Q: The target is an MmcQ family protein: MTDTDILFKNKKADIKRLLSYGFIKREKNYIYSAKLVNDQLEMTVIITEAGKLSTEIRDTLSKELYIVHKVSNSYGGFVGKVREEHNRILNDIIKNCFDNDTFKSEYSKLVIEYVRKKYNDELQFLWKKFPDNAVFRRKDSNKWYAALLILQKHKLGLKEDGIVEIIDLRIKPEELISLIDNKKYFPGYHMNKKHWFTICLDGSVPIEEIFSHIDKSYTLAQ

The starting binder is a nanobody: EVQLVESGGGLVQPGRSLTLSCAASGFDVFLYRMGWYRQAPGKQRELVAAISILGTYYADSVKGRFTISRDNAKNSIYLQMNSLRPEDTALYYCARNSLVNRRIADIVWGQGTQVTVSS

Predicted complex (target, then binder):
């Protein structure tokens, strides 16, 4: 069973599209209502100003709160139909009103915008099992010139706790040894370490230097 | 070596137009936040307009009259100044700054080009 928090992970609401979809602003919240199961129940979707999403379901006649069972082995019948329609409505709202917001760091967003403006390329999320992994690929060669990932800092040998967003870029092998210092420039994470290196998208390397490395990687990906 | 070379300044009458140019070398203008600053006698240097991949900025005093642009092939930025006023009189500087860490100490300046708006 998928929690609503899981469904909306890495998603950011577009306020204009929420309103166009039929959400109504009430105080600090955005409210949408839909009928379920032949109008027997009414689902209310609430999105707070902070971007948190919640739902409630009420009996249309009695107005009593309907608590959908969270037991995953509940099969068929009325409860199953309630879950199916509830999830269908949420998925439709995601499709029409939300954008992918997987990479949250300022530097990641700058990289994405740079590539869009210079190369007219968008991130491609190629793996269902690894939704935090994305690539940039040249249109002419189909070769990857960048990979963006979210990973634990200790995976790079860093002593600090927590996650970091990274970019993997191509490099000429003869330039690799002089570049890698294991402080700012790392061996390519999950890539061929003879041909790829890693930068953290956390401000440790100036953004303009990262852009220059993207351009060189793009050239190598022909 | 990073260099910024401004040109196009001069003496013009109020209401007229002038185009400033800034030729950059040693770096790509597309990678940075490029800007025009000006300094009138006895005043602090102020940002007039800026351009980057994130868009453009204009000071309120010049909105609708001035336009910043970038030509990546010539590695240059321009400032089109229309409807010039006497208060636009200043030394105009081309500047390069970071997209993120916009500290004054990190700005690379040109030598400046004088614009004088007078009858």
């Amino acid at each position: 069973m998928t929690d609503t928090d899981i469904l909306f992970k890495n998603k950011k609401a577009d306020i204009k599209r929420l309103l166009s979809y039929g959400f109504i602003k009430r105080e600090k919240n955005y409210i949408y209502s839909a009928k379920l199961v032949n109008d027997q129940l009414e689902m209310t979707v609430i999105i707070t100003e902070a971007g948190k999403l919640s739902t409630e379901i009420r009996d249309t006649l009695s107005k009593e709160l309907y608590i959908v069972h969270k037991v995953s082995n509940s099969y068929g019948g009325f409860v199953g139909k309630v879950r199916e329609e509830h999830n269908r409505i949420l998925n439709d709202i995601i499709k029409n009103c939300f954008d992918n917001d997987t990479f949250k760091s300022e530097y990641s967003k700058l990289v994405i915008e740079y590539v869009r403006k210079k190369y007219n390329d968008e991130l491609q999320f190629l793996w269902k099992k690894f939704p935090d992994n994305a690539v940039f690929r040249r249109k002419d060669s189909n070769k990857w010139y960048a990979a963006l990932l979210i990973l634990q800092k200790h995976k790079l040998g860093l002593k600090e706790d927590g996650i970091v967003e990274i970019i993997d870029l191509r490099i000429k092998p003869e330039e690799l040894i002089s570049l890698i210092d294991n402080k700012k420039y790392f061996p390519g994470y999950h890539m061929n370490k003879k041909h790829w290196f890693t930068i953290c998208l956390d401000g440790s390397v100036p953004i303009e230097e990262i852009f220059s490395h993207i351009d060189k990687s793009y050239t190598l990906a022909q | 070596e990073v260099q910024l070379v401004e040109s196009g300044g001069g003496l013009v009458q109020p209401g007229r137009s002038l185009t400033l140019s800034c030729a950059a070398s040693g770096f790509d203008v597309f990678l940075y936040r490029m800007g025009w600053y000006r300094q009138a006698p006895g005043k602090q240097r102020e940002l007039v307009a800026a351009i980057s991949i994130l868009g453009t900025y204009y000071a309120d005093s010049v909105k609708g009259r001035f336009t910043i642009s970038r030509d990546n092939a010539k590695n240059s930025i321009y400032l089109q100044m229309n409807s010039l006023r006497p208060e636009d009189t200043a030394l105009y500087y081309c500047a390069r700054n970071s997209l993120v860490n916009r500290r004054i100490a990190d700005i690379v300046w040109g030598q400046g080009t004088q614009v004088t708006v007078s009858s």

Where do they meet?

A: On a helical patch of the target. Numbering runs sequentially along each chain, without an antibody scheme. In the binder's CDR1, F30 lies against target Y114 and K118, L31 against Y114 and F211, and Y32 against E208. In CDR2, I53 meets target Y114 and F211 and makes a backbone hydrogen bond to K117, while L54 touches L110. In CDR3, S98 and the backbone of L99 hydrogen-bond to target E208, L99 rests on I207 and F211, and V100 on Y107.

Every structure, gain, loss and unchanged result here is a computed estimate rather than a measurement.

Q: Take F to W at position 30 and L to I at position 31, both contacts of target Y114. Is binding preserved?

A: No, it's predicted to be reduced. The design has no reliable binding geometry. Both side chains stay hydrophobic, so shape may matter here, but neither can be blamed alone.

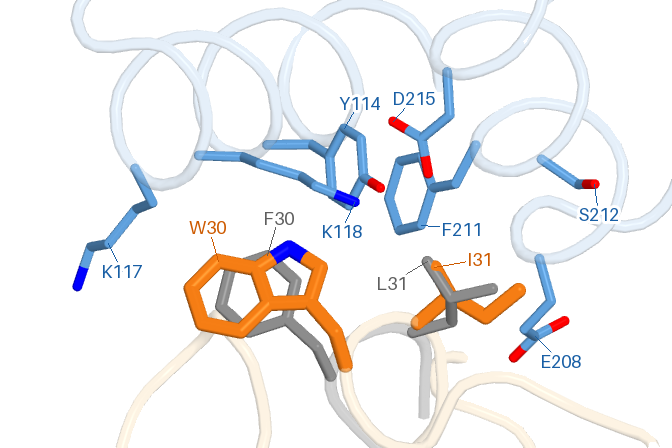
F to W at position 30 and L to I at position 31 near target Y114, K118 and F211, with old side chains gray, new ones orange and target residues blue. The close-ups each come from a single predicted structure, whose polar contacts are dashed; the discussion ignores those that don't recur across predictions.

Q: Binder L31 and L99 both touch target F211. Does L to W at position 31, with L to K at position 99, improve or worsen binding?

A: Neither; the prediction looks about neutral, and the start remains the best design so far. The binder sits differently, though. W31 lies against target G77, F78 and K81, with backbone hydrogen bonds to N38 and Q40, while K99 only grazes D39. This doesn't show that the original site accepts either replacement.

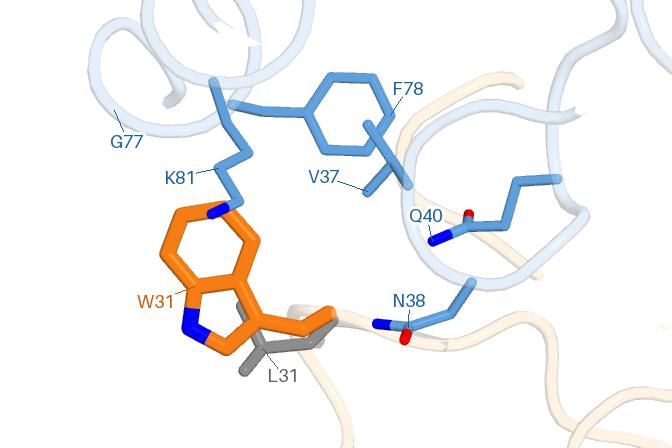
L to W at position 31 near target N38, Q40, F78 and K81, with the old binder laid onto the new pose.

Q: Binder Y32 touches target E208, and L54 touches L110. Do Y to I at position 32 and L to V at position 54 tend to improve or spoil binding?

A: They're predicted to spoil it badly. No dependable placement emerges. The shorter, beta-branched side chains may fail to reach those partners.

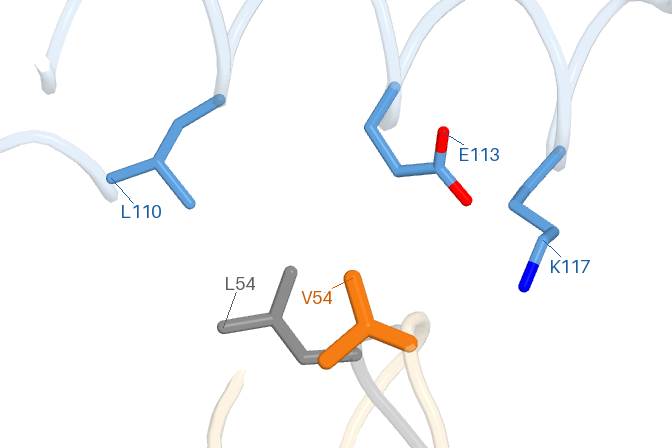
L to V at position 54, laid onto the earlier pose near target L110, E113 and K117.

Q: R102 in CDR3 has no consistent target contact. Does R to P at position 102 weaken or strengthen binding?

A: It greatly weakens predicted binding, leaving the placement uncertain. Direct contacts don't explain this. Proline restricts the backbone and might distort the loop carrying S98, L99 and V100.

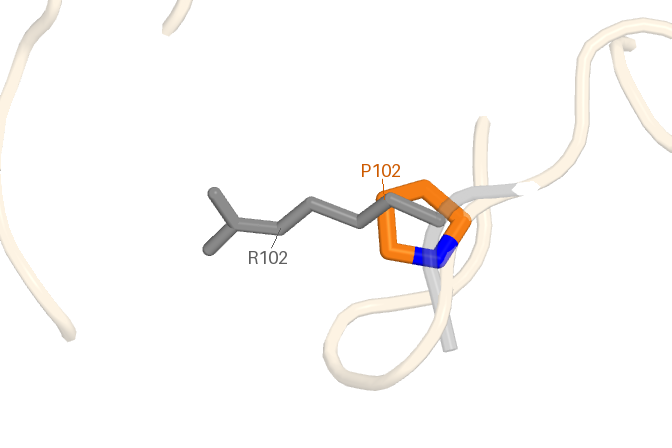
R to P at position 102, with no target residue close enough to draw.

Q: Binder F30 meets target Y114 and K118, and Y32 meets E208. Statement: F to R at position 30 with Y to N at position 32 would impair recognition. True?

A: True; predicted recognition is severely impaired, with no convincing complex. Losing two aromatic rings probably removes packing surface, and arginine might be repelled by the target's nearby lysines.

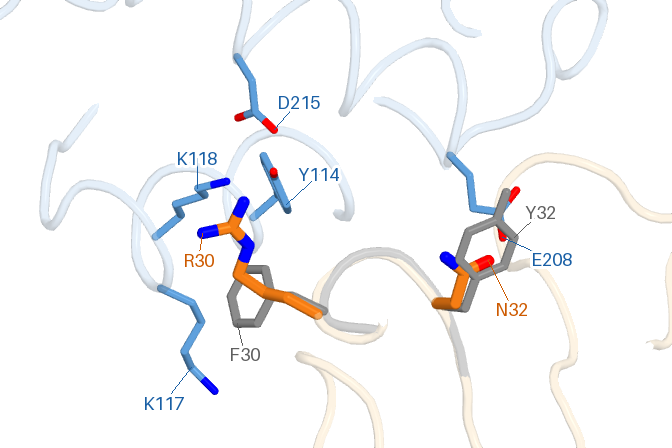
F to R at position 30 and Y to N at position 32, laid onto the earlier pose near target Y114, K118 and E208.

Q: What about F to L at position 30, beside target Y114, with V to Y at position 100, beside Y107? Is binding preserved?

A: No, it's computed to fall sharply, and the binder finds no clear position. Leucine may offer too little surface or tyrosine too much bulk; this design can't separate the two.

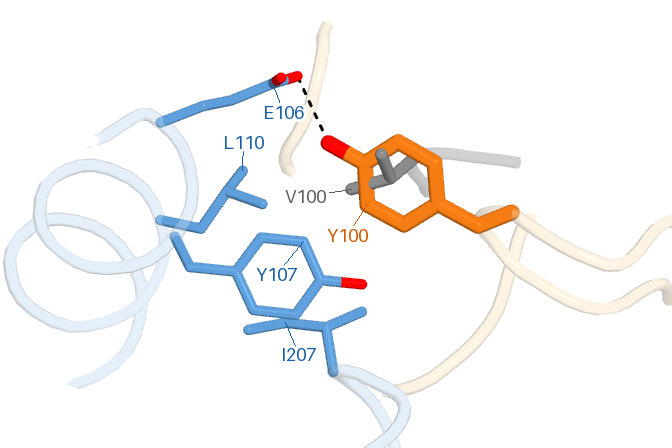
V to Y at position 100 near target Y107, L110 and I207.

Q: Y57 in CDR2 makes no lasting contact with the target. Can you tell me whether Y to N at position 57 improves or worsens binding?

A: It improves predicted binding, giving the best design so far, and N57 is carried forward. Asparagine makes no lasting contact either, so the contacts leave the gain unexplained.

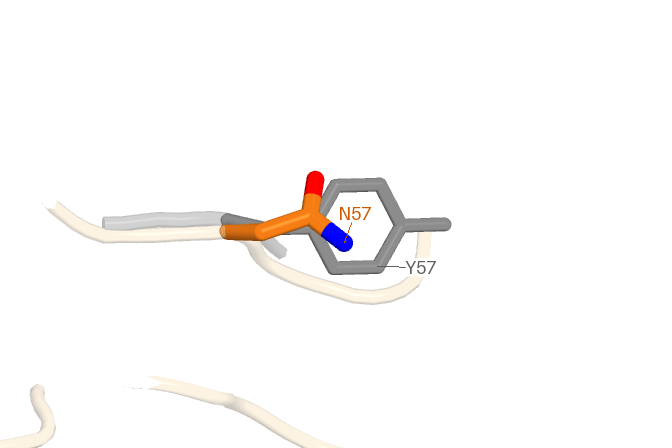
Y to N at position 57, with no target residue within drawing range.

Q: Binder V100 now touches target Y107 and I207. Does V to F at position 100 tend to improve or spoil binding?

A: It's expected to spoil it severely, and no trustworthy arrangement remains. The space probably suits a compact side chain better than a ring, which also fits the tyrosine design.

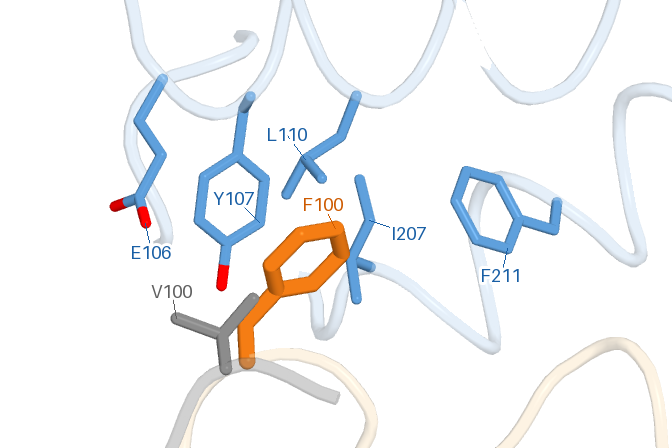
V to F at position 100, laid onto the earlier pose near target Y107, L110 and I207.

Q: Binder F30 now lies against target Y114, K117 and K118, and L99 against I207 and F211. Do F to Y at position 30 and L to W at position 99 weaken or strengthen binding?

A: They weaken modelled binding greatly, leaving no reliable contacts to read. The added hydroxyl, the much larger indole, or both may crowd the interface.

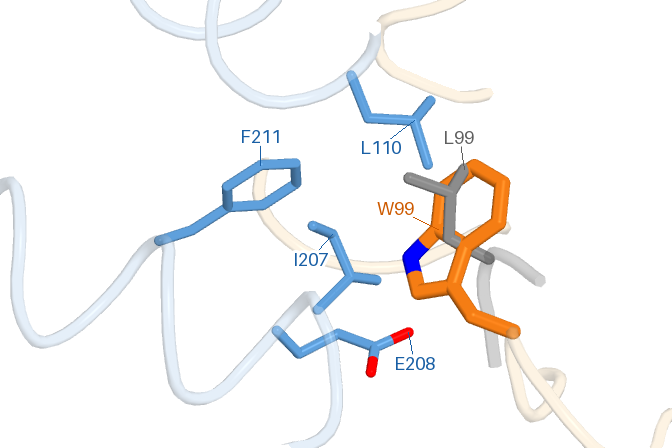
L to W at position 99, laid onto the earlier pose near target I207, E208 and F211.

Q: Binder L31 touches target Y114, E208 and F211, while A105 in CDR3 has no regular partner. Statement: L to T at position 31 with A to G at position 105 would impair recognition. True?

A: Not true; predicted recognition improves, and both replacements enter the best design so far. T31 keeps the Y114 and F211 contacts but leaves E208, which now accepts a hydrogen bond from binder S98, as it does in the starting design. G105 has no regular partner. The smaller threonine may give E208 room, though its contribution isn't isolated.

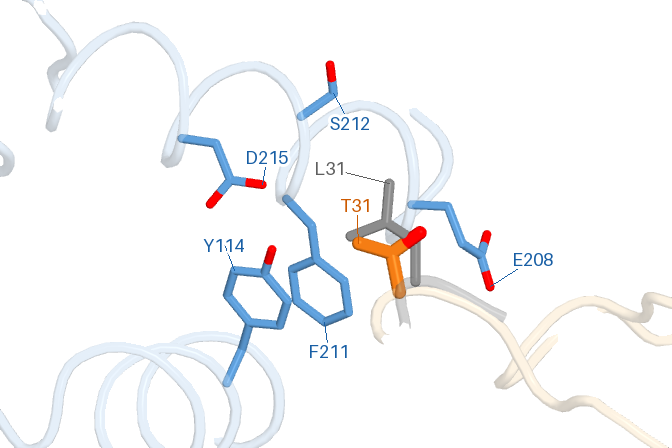
L to T at position 31 near target Y114, E208 and F211.

Q: In CDR3, N97 only brushes target E208, and G105 has no stable contact. Is binding preserved with N to S at position 97 and G back to A at position 105?

A: Preserved and improved, by prediction, so this becomes the best design so far. S97 still only brushes E208, and A105 gains no partner, so the contacts offer no explanation. Glycine at 105 is evidently dispensable in this combination.

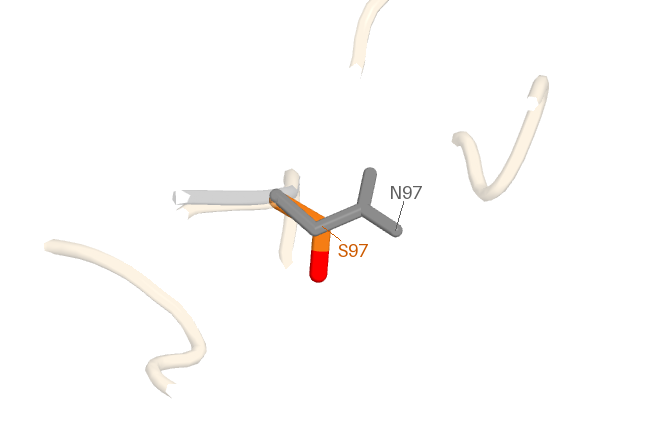
N to S at position 97, with no target residue near enough to show.

Q: Binder F30 still rests on target Y114, K117 and K118. Does F to L at position 30, on its own, improve or worsen binding?

A: It worsens predicted binding, so F30 stays. Leucine reaches Y114 and K118 but loses K117, which binder I53 now leans against. The broad phenyl ring probably covers the tyrosine and the lysines' hydrocarbon stems better.

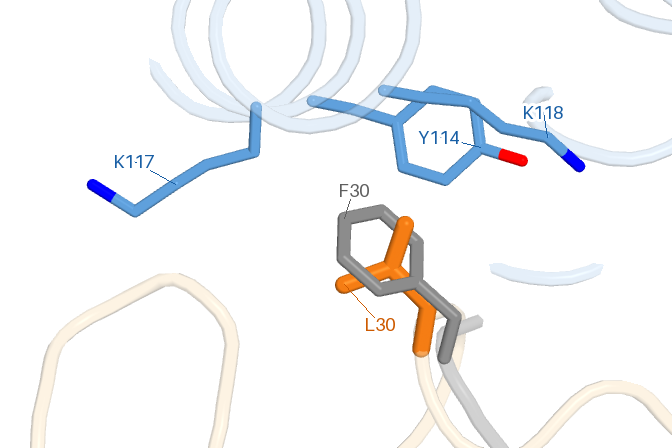
F to L at position 30 near target Y114, K117 and K118.

Q: Binder T31 and I53 both touch target Y114 and F211, and I53 also meets E113 and K117. Do T to L at position 31 and I to Y at position 53 tend to improve or spoil binding?

A: They tend to spoil it in the prediction, and neither is kept. L31 adds target S212. Y53 lies against E113, Y114, K117 and F211 and hydrogen-bonds to the backbone of L110, but the backbone bond to K117 disappears. Binder F30 loses K117, and L54 shifts from L110 to E113. The larger side chains may gain contacts by displacing their neighbours.

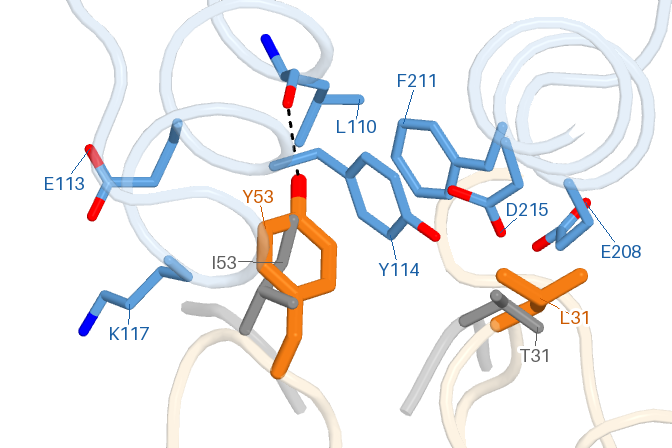
T to L at position 31 and I to Y at position 53 near target L110, Y114, K117 and F211.

Q: Binder F30 and I53 share target Y114 and K117. Do F to E at position 30 and I to V at position 53 weaken or strengthen binding?

A: They weaken computed binding drastically. The binder relocates: E30 touches target F78, V53 touches Y66 and F78, and both make backbone hydrogen bonds to Q40. Reduced hydrophobic cover around Y114 plausibly costs the original site.

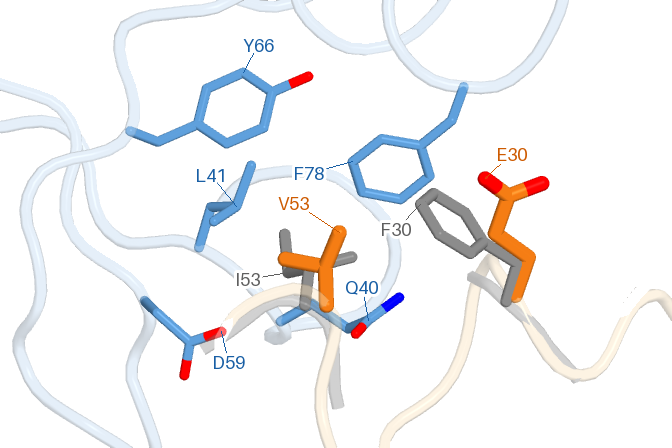
F to E at position 30 and I to V at position 53 near target Q40, Y66 and F78, with the old binder laid onto the new pose.

Q: Which design is best overall?

A: The one with L to T at position 31, Y to N at position 57 and N to S at position 97. It's predicted to bind far better than the start, with a confidently modelled interface: EVQLVESGGGLVQPGRSLTLSCAASGFDVFTYRMGWYRQAPGKQRELVAAISILGTNYADSVKGRFTISRDNAKNSIYLQMNSLRPEDTALYYCARSSLVNRRIADIVWGQGTQVTVSS

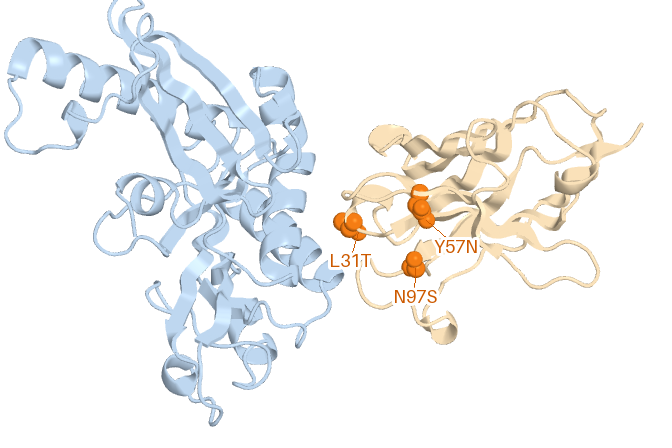
The whole final complex, with the target pale blue, the binder pale orange and the side chains that differ from the start as orange spheres.

Q: What does this target want from a binder?

A: The predictions favor closely fitted, mostly hydrophobic cover of its helices. On the binder, that means phenylalanine at 30 over target Y114, K117 and K118, isoleucine at 53 against Y114 and F211, leucines at 54 and 99 against L110 and F211 respectively, and compact valine at 100 against Y107 and I207.

Polar contacts complete the site. Target E208 lies against binder Y32 and takes hydrogen bonds from S98 and the L99 backbone. Binder D28 forms a salt bridge with target K118, though it also sits near the like-charged D215. The predictions also favor N57 and, with less certain individual credit, the small polar T31 and S97.

They most clearly disfavor leucine at 30, a bulky ring at 100 and proline at 102. Charges at 30, losing the ring at 32, shortening 54 and large aromatics at 53 or 99 also look unfavorable, but that evidence comes only from paired replacements.